Interviewer: The target is a phage repressor protein from Halobacteriales, possibly just one domain: MTNADNMILEFFEENLLALPPSVVSYHLDFSRTHIRNRMRKLESEGLLNKVHEQRGYYEITQKGLDYLAGELKAEDLEFDD

The starting antibody Fv, numbered sequentially along each chain, is: VH: EVQLVESGGGLVQPGGSLRLSCAASGFNIEKSFIHWVRQAPGKGLEWVGWIAAAVGITDYADSVKGRFTISADTSKNTAYLQMNSLRAEDTAVYYCARLEVKGGYWGQGTLVTVSS VL: DIQMTQSPSSLSASVGDRVTITCRASQDSSRRSAWYQQKPGKAPKLLIYSASKLASGVPSRFSGSGSGTDFTLTISSLQPEDFATYYCQQWYWGMITFGQGTKVEIK

Modelled complex:
């Protein structure tokens, strides 16, 4: 988990919408490439889910909300920090 | 002070078109998601759609997809709802709102009546 | 497709009564559920978010609870200003869905 990962998940918790990386990167003031890469990693860990496969929209999962609530430890996730 | 003011409501015949405006003040719509929510007389609330104004990304409820278009003019700090092919069931008070999980700001609503 | 069903559709109560309104969602929505209050001619006002969290400025007599698919709004001691229509609401799959509403009337 990086600082950007937590910021992405918190943004989705605040705005429970299906969002593409372009919207997330604009609002968090990170590069689009960085945000896209981190959103893919978060999806691979089950913290985000793709809603529209062809459009690249993501939403936060229950697992993602549990992580933010402290009900899921970061050590239970497979991240290559 | 954050405010949203809808305008452009009125009487229109079935099959007609109408454009609603949502003028925002006290915040920059580029940093927000603007939603449209409607309420038919004596009925409940129905979400219509949203826009991320800075990037022009939108999404819509199935009931209006293909007929309604949400847009924004960030230089005027204003969002729009273009309604085409209007039907009687589109009769409602239309609200624009800046919505977040912890709360939001709503306009006063504007009435759209679709009737012969 | 998410369906939300509120019960009851209306109720009559007196000032001081404990009022309970329920909402059933077609899917688990524990942190995606909210409750709104709406008075005639006014925009809706958020009362409860994330199933049980009180929105800013909302009196503590309002509370929310629920797990899985069943959610409850409780008013512990009804006040004259609480006569209104209440809606449950969900954030799901990029959509916002509202229940059909519960009208709380003076007895």
């Amino acid at each position: 988990m990086t600082n950007a990962d937590n910021m992405i998940l918190e943004f989705f918790e605040e705005n429970l919408l299906a969002l593409p990386p372009s919207v997330v990167s604009y609002h968090l003031d990170f590069s689009r490439t960085h945000i896209r890469n981190r959103m893919r990693k978060l999806e691979s860990e089950g913290l985000l889910n793709k809603v529209h496969e062809q459009r690249g929209y993501y939403e936060i999962t229950q697992k993602g909300l549990d992580y933010l609530a402290g009900e899921l430890k970061a050590e239970d996730l497979e991240f290559d920090d | 002070e954050v405010q949203l003011v809808e305008s452009g409501g009125g009487l229109v015949q079935p099959g007609g078109s109408l454009r609603l405006s949502c003028a925002a003040s006290g915040f920059n719509i580029e940093k927000s998601f603007i939603h449209w929510v409607r309420q038919a007389p004596g009925k409940g609330l129905e979400w219509v759609g949203w826009i991320a104004a800075a990037v022009g990304i939108t999404d819509y409820a199935d009931s209006v997809k293909g007929r309604f278009t949400i847009s924004a003019d960030t230089s005027k700090n204003t969002a729009y709802l273009q309604m085409n092919s209007l039907r009687a069931e589109d009769t409602a008070v239309y609200y624009c709102a800046r919505l977040e999980v912890k709360g939001g700001y709503w306009g006063q609503g504007t009435l759209v009546t679709v009737s012969s | 497709d998410i369906q939300m069903t509120q019960s009851p559709s209306s109720l009559s109560a007196s000032v001081g009564d404990r009022v309970t309104i329920t909402c059933r969602a077609s899917q688990d929505s524990s942190r995606r559920s909210a409750w709104y209050q709406q008075k005639p001619g006014k925009a809706p006002k958020l009362l409860i978010y994330s199933a049980s969290k009180l929105a800013s400025g909302v009196p503590s007599r309002f509370s929310g609870s629920g797990s899985g698919t069943d959610f409850t709004l409780t008013i512990s001691s009804l006040q004259p200003e609480d006569f209104a229509t209440y809606y449950c609401q969900q954030w799901y799959w990029g959509m916002i869905t509202f229940g059909q509403g519960t009208k709380v009337e003076i007895k």

Designer: Every structure and binding effect here is a computed prediction, not a measurement.

Interviewer: Is binding preserved with leucine in place of light-chain Trp91 and aspartate in place of light-chain Gly94, both in CDR-L3?

Designer: No, predicted binding is greatly reduced. Leucine still meets target Leu16 and Leu17, though with less surface to offer. Aspartate pairs with target Arg55, but that position's backbone hydrogen bond to target Glu59 goes, as does light-chain Arg31's salt bridge to target Asp66. The start remains the parent.

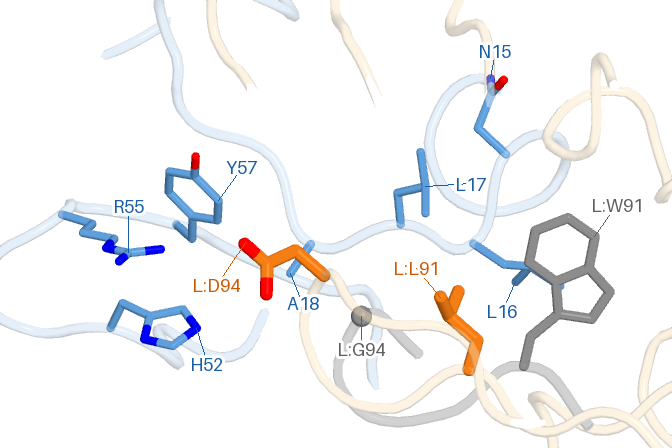
Light-chain Trp91 to leucine and Gly94 to aspartate near target Leu16, Leu17 and Arg55, with old side chains gray, new ones orange and target residues blue. Dashes in these pictures mark polar contacts in a single prediction; some don't hold up in repeat predictions, and the text doesn't count them.

Interviewer: Gain, loss or neutral: serine in place of heavy-chain Thr58, in CDR-H2?

Designer: Neutral, as predicted. Threonine only grazes target Arg55 and Tyr57, and serine makes no lasting contact, so the missing methyl seems unimportant. The parent stays.

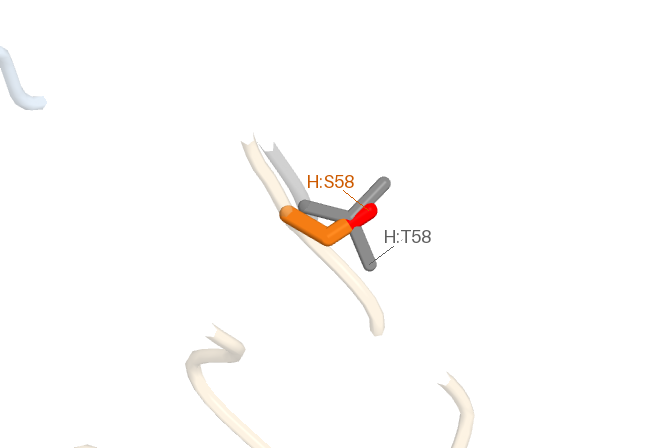
Heavy-chain Thr58 to serine, with no target residue close enough to draw.

Interviewer: Is binding diminished by histidine in place of heavy-chain Lys31, valine in place of heavy-chain Leu99 and methionine in place of light-chain Arg31?

Designer: Yes, modelled binding is diminished. Both heavy-chain positions are marginal before and after. In CDR-L1, methionine keeps arginine's contact with target Leu65 but cannot make its salt bridges to target Asp66 and Glu71. That lost charge is the likeliest cause, though it isn't isolated.

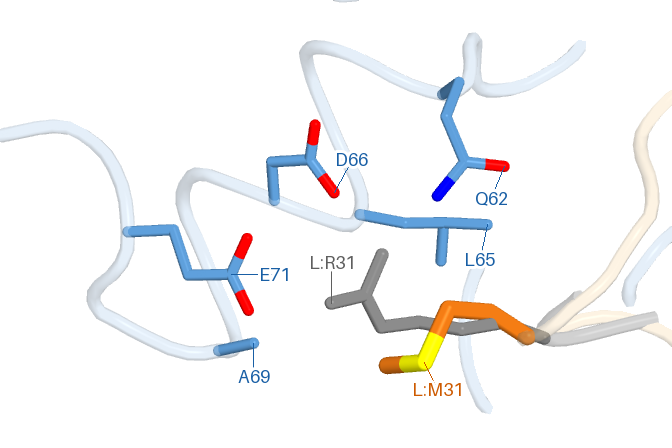
Light-chain Arg31 to methionine near target Leu65, Asp66 and Glu71.

Interviewer: Up, down or flat, with heavy-chain leucine in place of Ser32, valine in place of Ala54 and isoleucine in place of Val101?

Designer: Sharply down in the prediction. Position 32 still only brushes target His27, 54 still rests on target Tyr26, and 101, in CDR-H3, keeps its hold on target Glu14 and Leu16. All three side chains grow, so crowding is possible, but the contacts don't explain the drop.

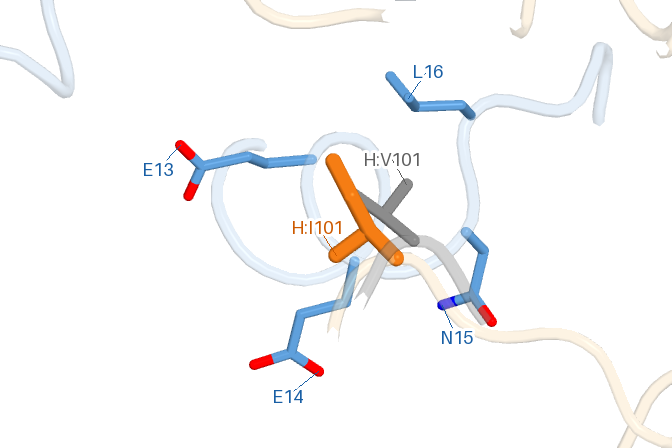
Heavy-chain Val101 to isoleucine near target Glu14 and Leu16.

Interviewer: Does binding survive asparagine in place of both heavy-chain Val101 and light-chain Trp93?

Designer: It is predicted to survive and improve. Heavy-chain Asn101 keeps valine's packing and backbone bond to target Glu14, and its amide adds a hydrogen bond to the backbone of target Glu13. Light-chain Asn93 gives up tryptophan's contact with target Val51 but retains the backbone bond to target Glu59. The added bond may help, although the swaps share the credit. Both enter the new parent.

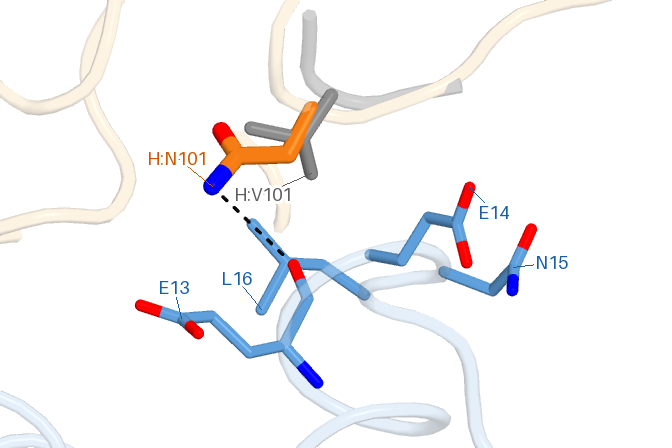
Heavy-chain Val101 to asparagine near target Glu13, Glu14 and Leu16.

Interviewer: How would you label heavy-chain valine in place of His35 with tryptophan in place of Ile57?

Designer: A large predicted loss, with no reliable placement on the target. In the parent, His35 touches target Leu17, and Ile57 lies against target Pro20, Val23 and Tyr57. Valine may fall short, or tryptophan may be too bulky.

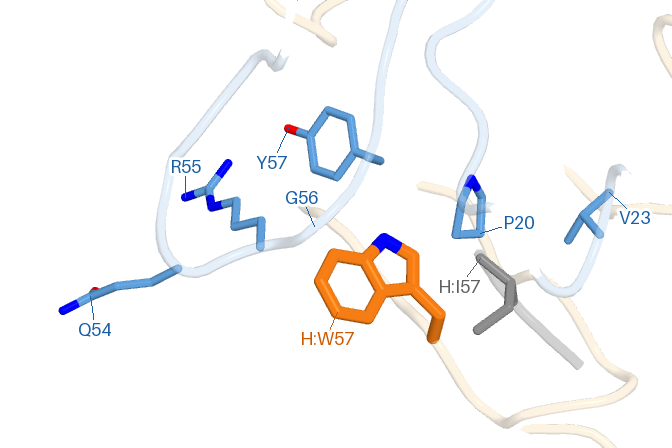
Heavy-chain Ile57 to tryptophan near target Pro20, Val23 and Tyr57.

Interviewer: Does binding weaken with heavy-chain leucine in place of Phe33 and tyrosine in place of Asn101?

Designer: Yes, it is expected to weaken greatly, and the pose becomes uncertain. Phe33, in CDR-H1, sits among target Phe11, Leu17, Leu19 and Val23, a hydrophobic patch that leucine may fill poorly. Tyrosine also removes the amide that reaches target Glu13. Either could be responsible.

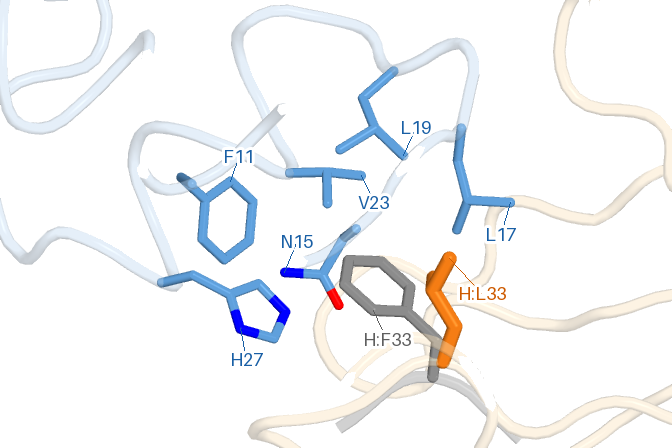
Heavy-chain Phe33 to leucine, overlaid on the parent's pose, near target Phe11, Leu17, Leu19 and Val23.

Interviewer: Up, down or flat after arginine in place of light-chain Ser30?

Designer: Down, by prediction. Either residue merely skims target Gln62, but neighboring light-chain Arg31 loses target Leu65 and Glu71, and heavy-chain Ile57 loses target Pro20. The added arginine seems to unsettle useful contacts without supplying its own.

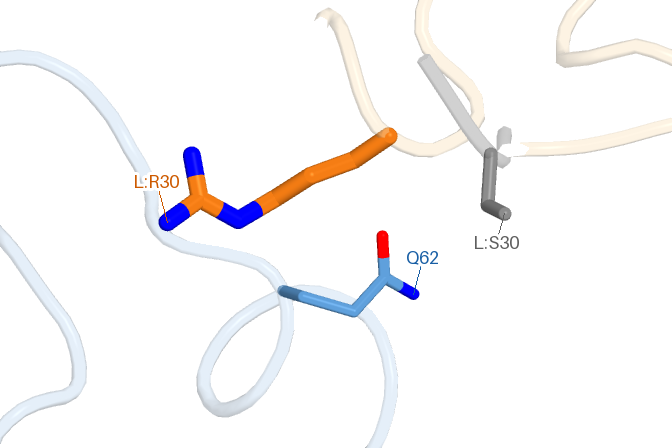
Light-chain Ser30 to arginine near target Gln62.

Interviewer: Is binding retained with heavy-chain threonine in place of Trp50 and phenylalanine in place of Val55?

Designer: No, modelled binding falls steeply, and no trustworthy complex emerges. Trp50 covers target Leu17 and Leu19, which little threonine probably cannot do. Phenylalanine also puts a large ring where valine met target Val23. The effects can't be separated.

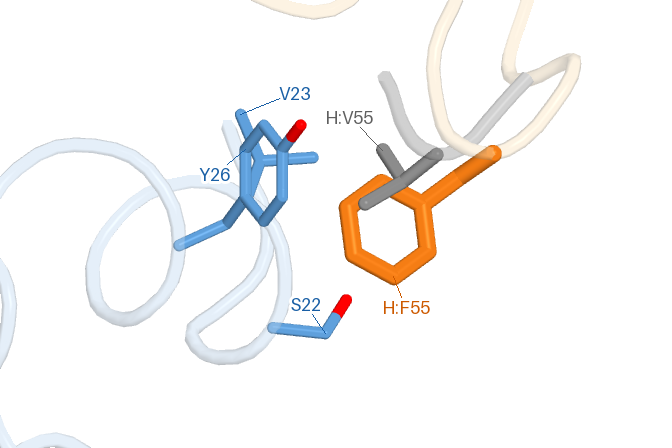
Heavy-chain Val55 to phenylalanine near target Ser22, Val23 and Tyr26.

Interviewer: Gain, loss or neutral: arginine in place of heavy-chain Asn101, leucine in place of light-chain Asn93 and serine in place of light-chain Gly94?

Designer: A large computed loss. Arginine keeps asparagine's hydrogen bonds and adds a salt bridge to target Glu13, leucine reaches target Val51, and serine bonds to the backbone of target Ala18. Heavy-chain Val55 does leave target Val23, but the contacts hardly explain such a fall. More contacts need not mean a better design.

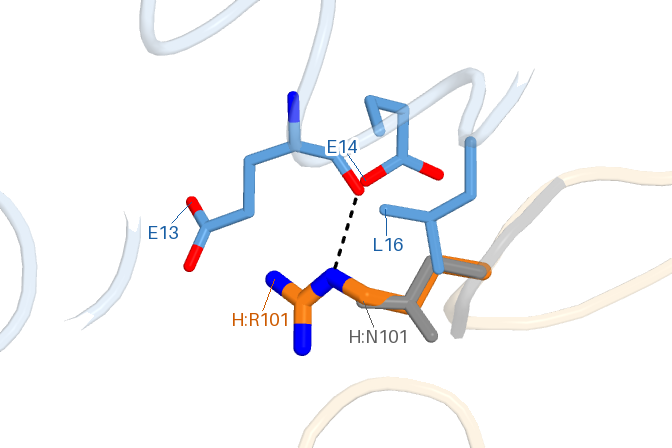
Heavy-chain Asn101 to arginine near target Glu13, Glu14 and Leu16.

Interviewer: Is binding diminished by lysine in place of heavy-chain Glu30, aspartate in place of heavy-chain Phe33 and tyrosine in place of light-chain Asn93?

Designer: Yes, severely in the prediction, which settles on no dependable arrangement. Glu30 was peripheral, and Asn93 bonded through its backbone. Aspartate is my main suspect, since replacing Phe33 would put a charge into the target's hydrophobic patch, where shedding water is costly.

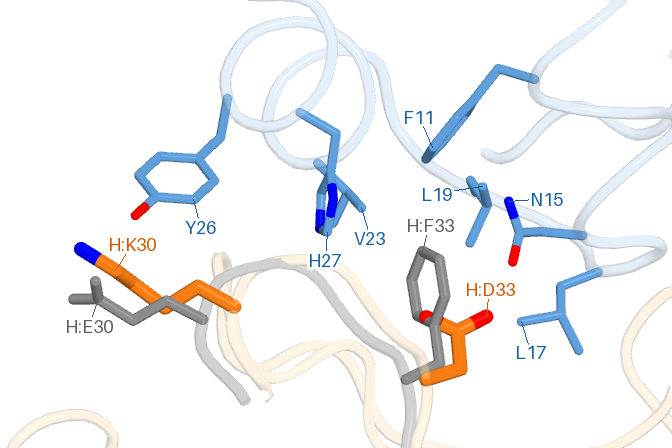
Heavy-chain Phe33 to aspartate and Glu30 to lysine, overlaid on the parent's pose, near target Phe11, Leu17, Tyr26 and His27.

Interviewer: Which way does binding go with leucine in place of heavy-chain Asn101 and asparagine in place of light-chain Gly94?

Designer: Down, in the model. Leucine keeps the backbone bond to target Glu14 but loses the hydrogen bond to target Glu13 and the contact with target Leu16. Light-chain Asn94 bonds to target Ala18, while its neighbor Asn93 lets go of target Glu59. Either disturbance could matter.

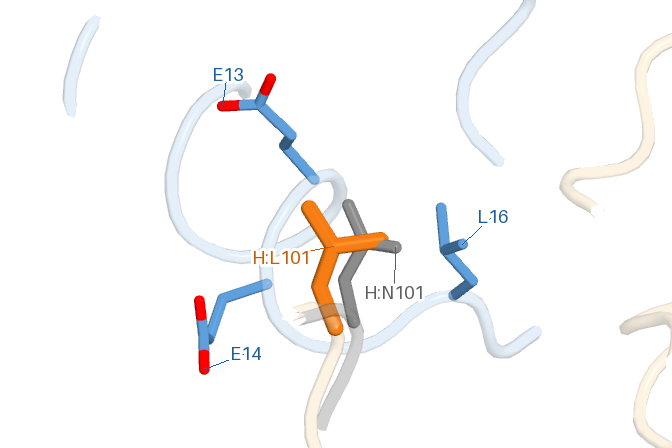
Heavy-chain Asn101 to leucine near target Glu13, Glu14 and Leu16.

Interviewer: Is binding preserved with tyrosine in place of heavy-chain Phe33, leucine in place of heavy-chain Val55 and proline in place of light-chain Gly94?

Designer: No, predicted binding is much reduced, with the docking left unresolved. Tyrosine could bury a hydroxyl in the hydrophobic patch, leucine adds bulk by target Val23, and proline constrains the CDR-L3 backbone. None can be blamed alone.

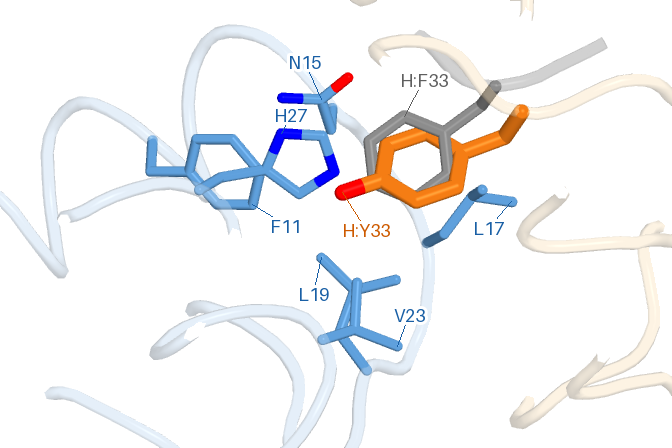
Heavy-chain Phe33 to tyrosine near target Phe11, Leu17, Leu19 and Val23.

Interviewer: What label goes on glycine in place of heavy-chain Ala54?

Designer: A predicted gain. Alanine rested on target Tyr26, while glycine scarcely reaches it. Heavy-chain Lys31 now lies against that ring and heavy-chain Asp59 forms a salt bridge with target Arg55, although heavy-chain Ile57 leaves target Tyr57. Removing the methyl may give CDR-H2 room or flexibility to settle. This becomes the parent.

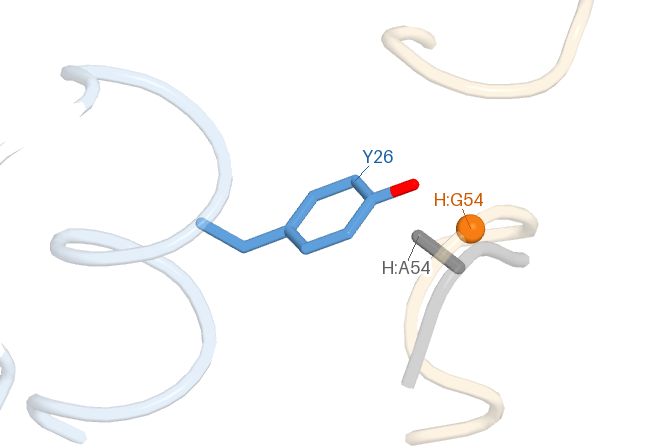
Heavy-chain Ala54 to glycine near target Tyr26.

Interviewer: Does binding suffer with glutamine in place of both light-chain Trp91 and Asn93?

Designer: Yes, it is expected to. Position 93 keeps its backbone bond to target Glu59, but Gln91 touches only target Leu16, where tryptophan also covered Leu17. A polar side chain probably suits those leucines less than a broad ring does.

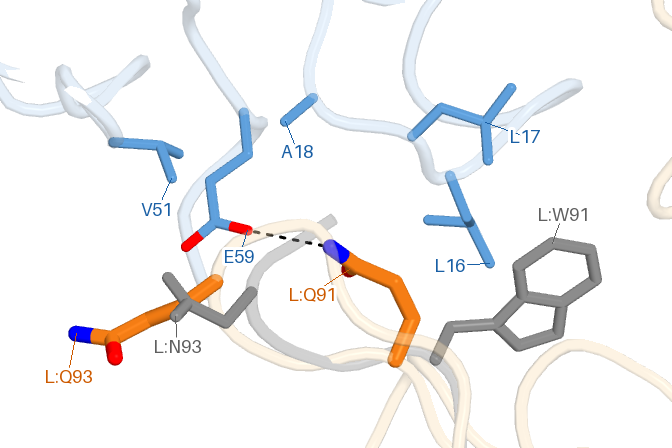
Light-chain Trp91 and Asn93 to glutamine near target Leu16, Leu17 and Glu59.

Interviewer: Up, down or flat, with heavy-chain tyrosine in place of Ala52, valine in place of Ile57 and glutamine in place of Glu100?

Designer: Up, as modelled. Alanine reached only target Val23, whereas tyrosine also contacts target Tyr26 and His27 and hydrogen-bonds to the latter. Valine keeps isoleucine's contacts with target Pro20 and Val23. Glutamine replaces a like-charge encounter with target Glu14 by a hydrogen bond. Fuller packing and relieved repulsion both plausibly help, and all three swaps enter the parent.

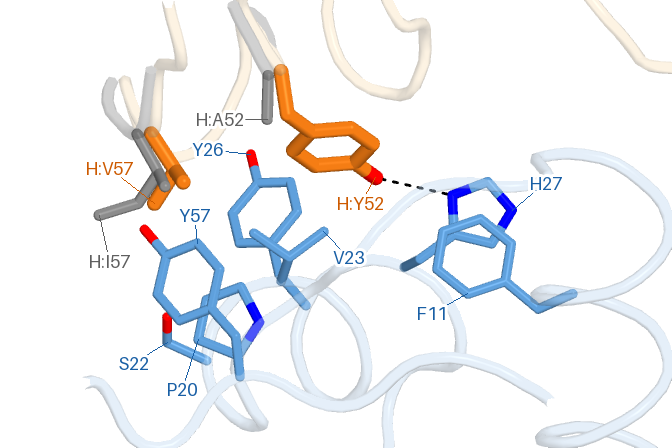
Heavy-chain Ala52 to tyrosine and Ile57 to valine near target Pro20, Val23, Tyr26 and His27.

Interviewer: Does binding hold with asparagine in place of heavy-chain Tyr52, leucine in place of heavy-chain Val55 and isoleucine in place of light-chain Gly94?

Designer: No, computed binding drops a long way. Asparagine keeps the hydrogen bond to target His27 but loses the ring's packing along that helix. Leucine adds contact with target Val23, and isoleucine with target Val51, without rescuing the design. The ring may matter more than the bond, though the other swaps could also hurt.

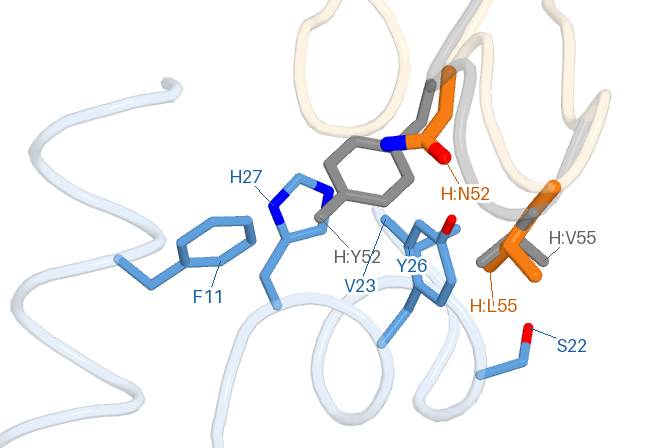
Heavy-chain Tyr52 to asparagine and Val55 to leucine near target Val23, Tyr26 and His27.

Interviewer: Which design comes out best?

Designer: The parent carrying heavy-chain Tyr52, Gly54, Val57, Gln100 and Asn101, with light-chain Asn93. It is predicted to bind far better than the start, with a confidently modelled interface: VH: EVQLVESGGGLVQPGGSLRLSCAASGFNIEKSFIHWVRQAPGKGLEWVGWIYAGVGVTDYADSVKGRFTISADTSKNTAYLQMNSLRAEDTAVYYCARLQNKGGYWGQGTLVTVSS VL: DIQMTQSPSSLSASVGDRVTITCRASQDSSRRSAWYQQKPGKAPKLLIYSASKLASGVPSRFSGSGSGTDFTLTISSLQPEDFATYYCQQWYNGMITFGQGTKVEIK

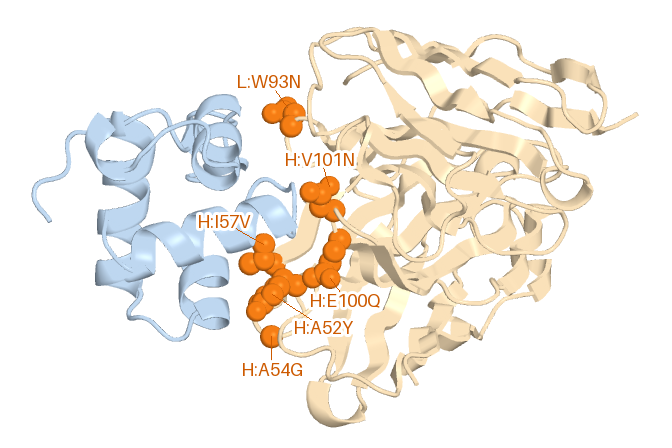
The final complex, with the target pale blue, the binder pale orange and side chains that differ from the start as orange spheres.

Interviewer: What does this target want from a binder?

Designer: The predictions favor aromatic cover for the hydrophobic surface around target Leu16, Leu17 and Leu19, supplied by heavy-chain Phe33 and Trp50 and light-chain Trp91. Along the target helix bearing Val23, Tyr26 and His27, they favor heavy-chain tyrosine at 52, glycine at 54 and compact valines at 55 and 57. Neutral amides at heavy-chain 100 and 101 suit target Glu13 and Glu14, while light-chain Arg31 supplies positive charge for target Asp66 and Glu71.

They discourage shrinking those aromatics or making them polar, adding bulk at heavy-chain 54, 55 or 57, placing arginine at light-chain 30, and replacing light-chain Gly94. Most of this rests on combined swaps, so the advice for any single position is an inference.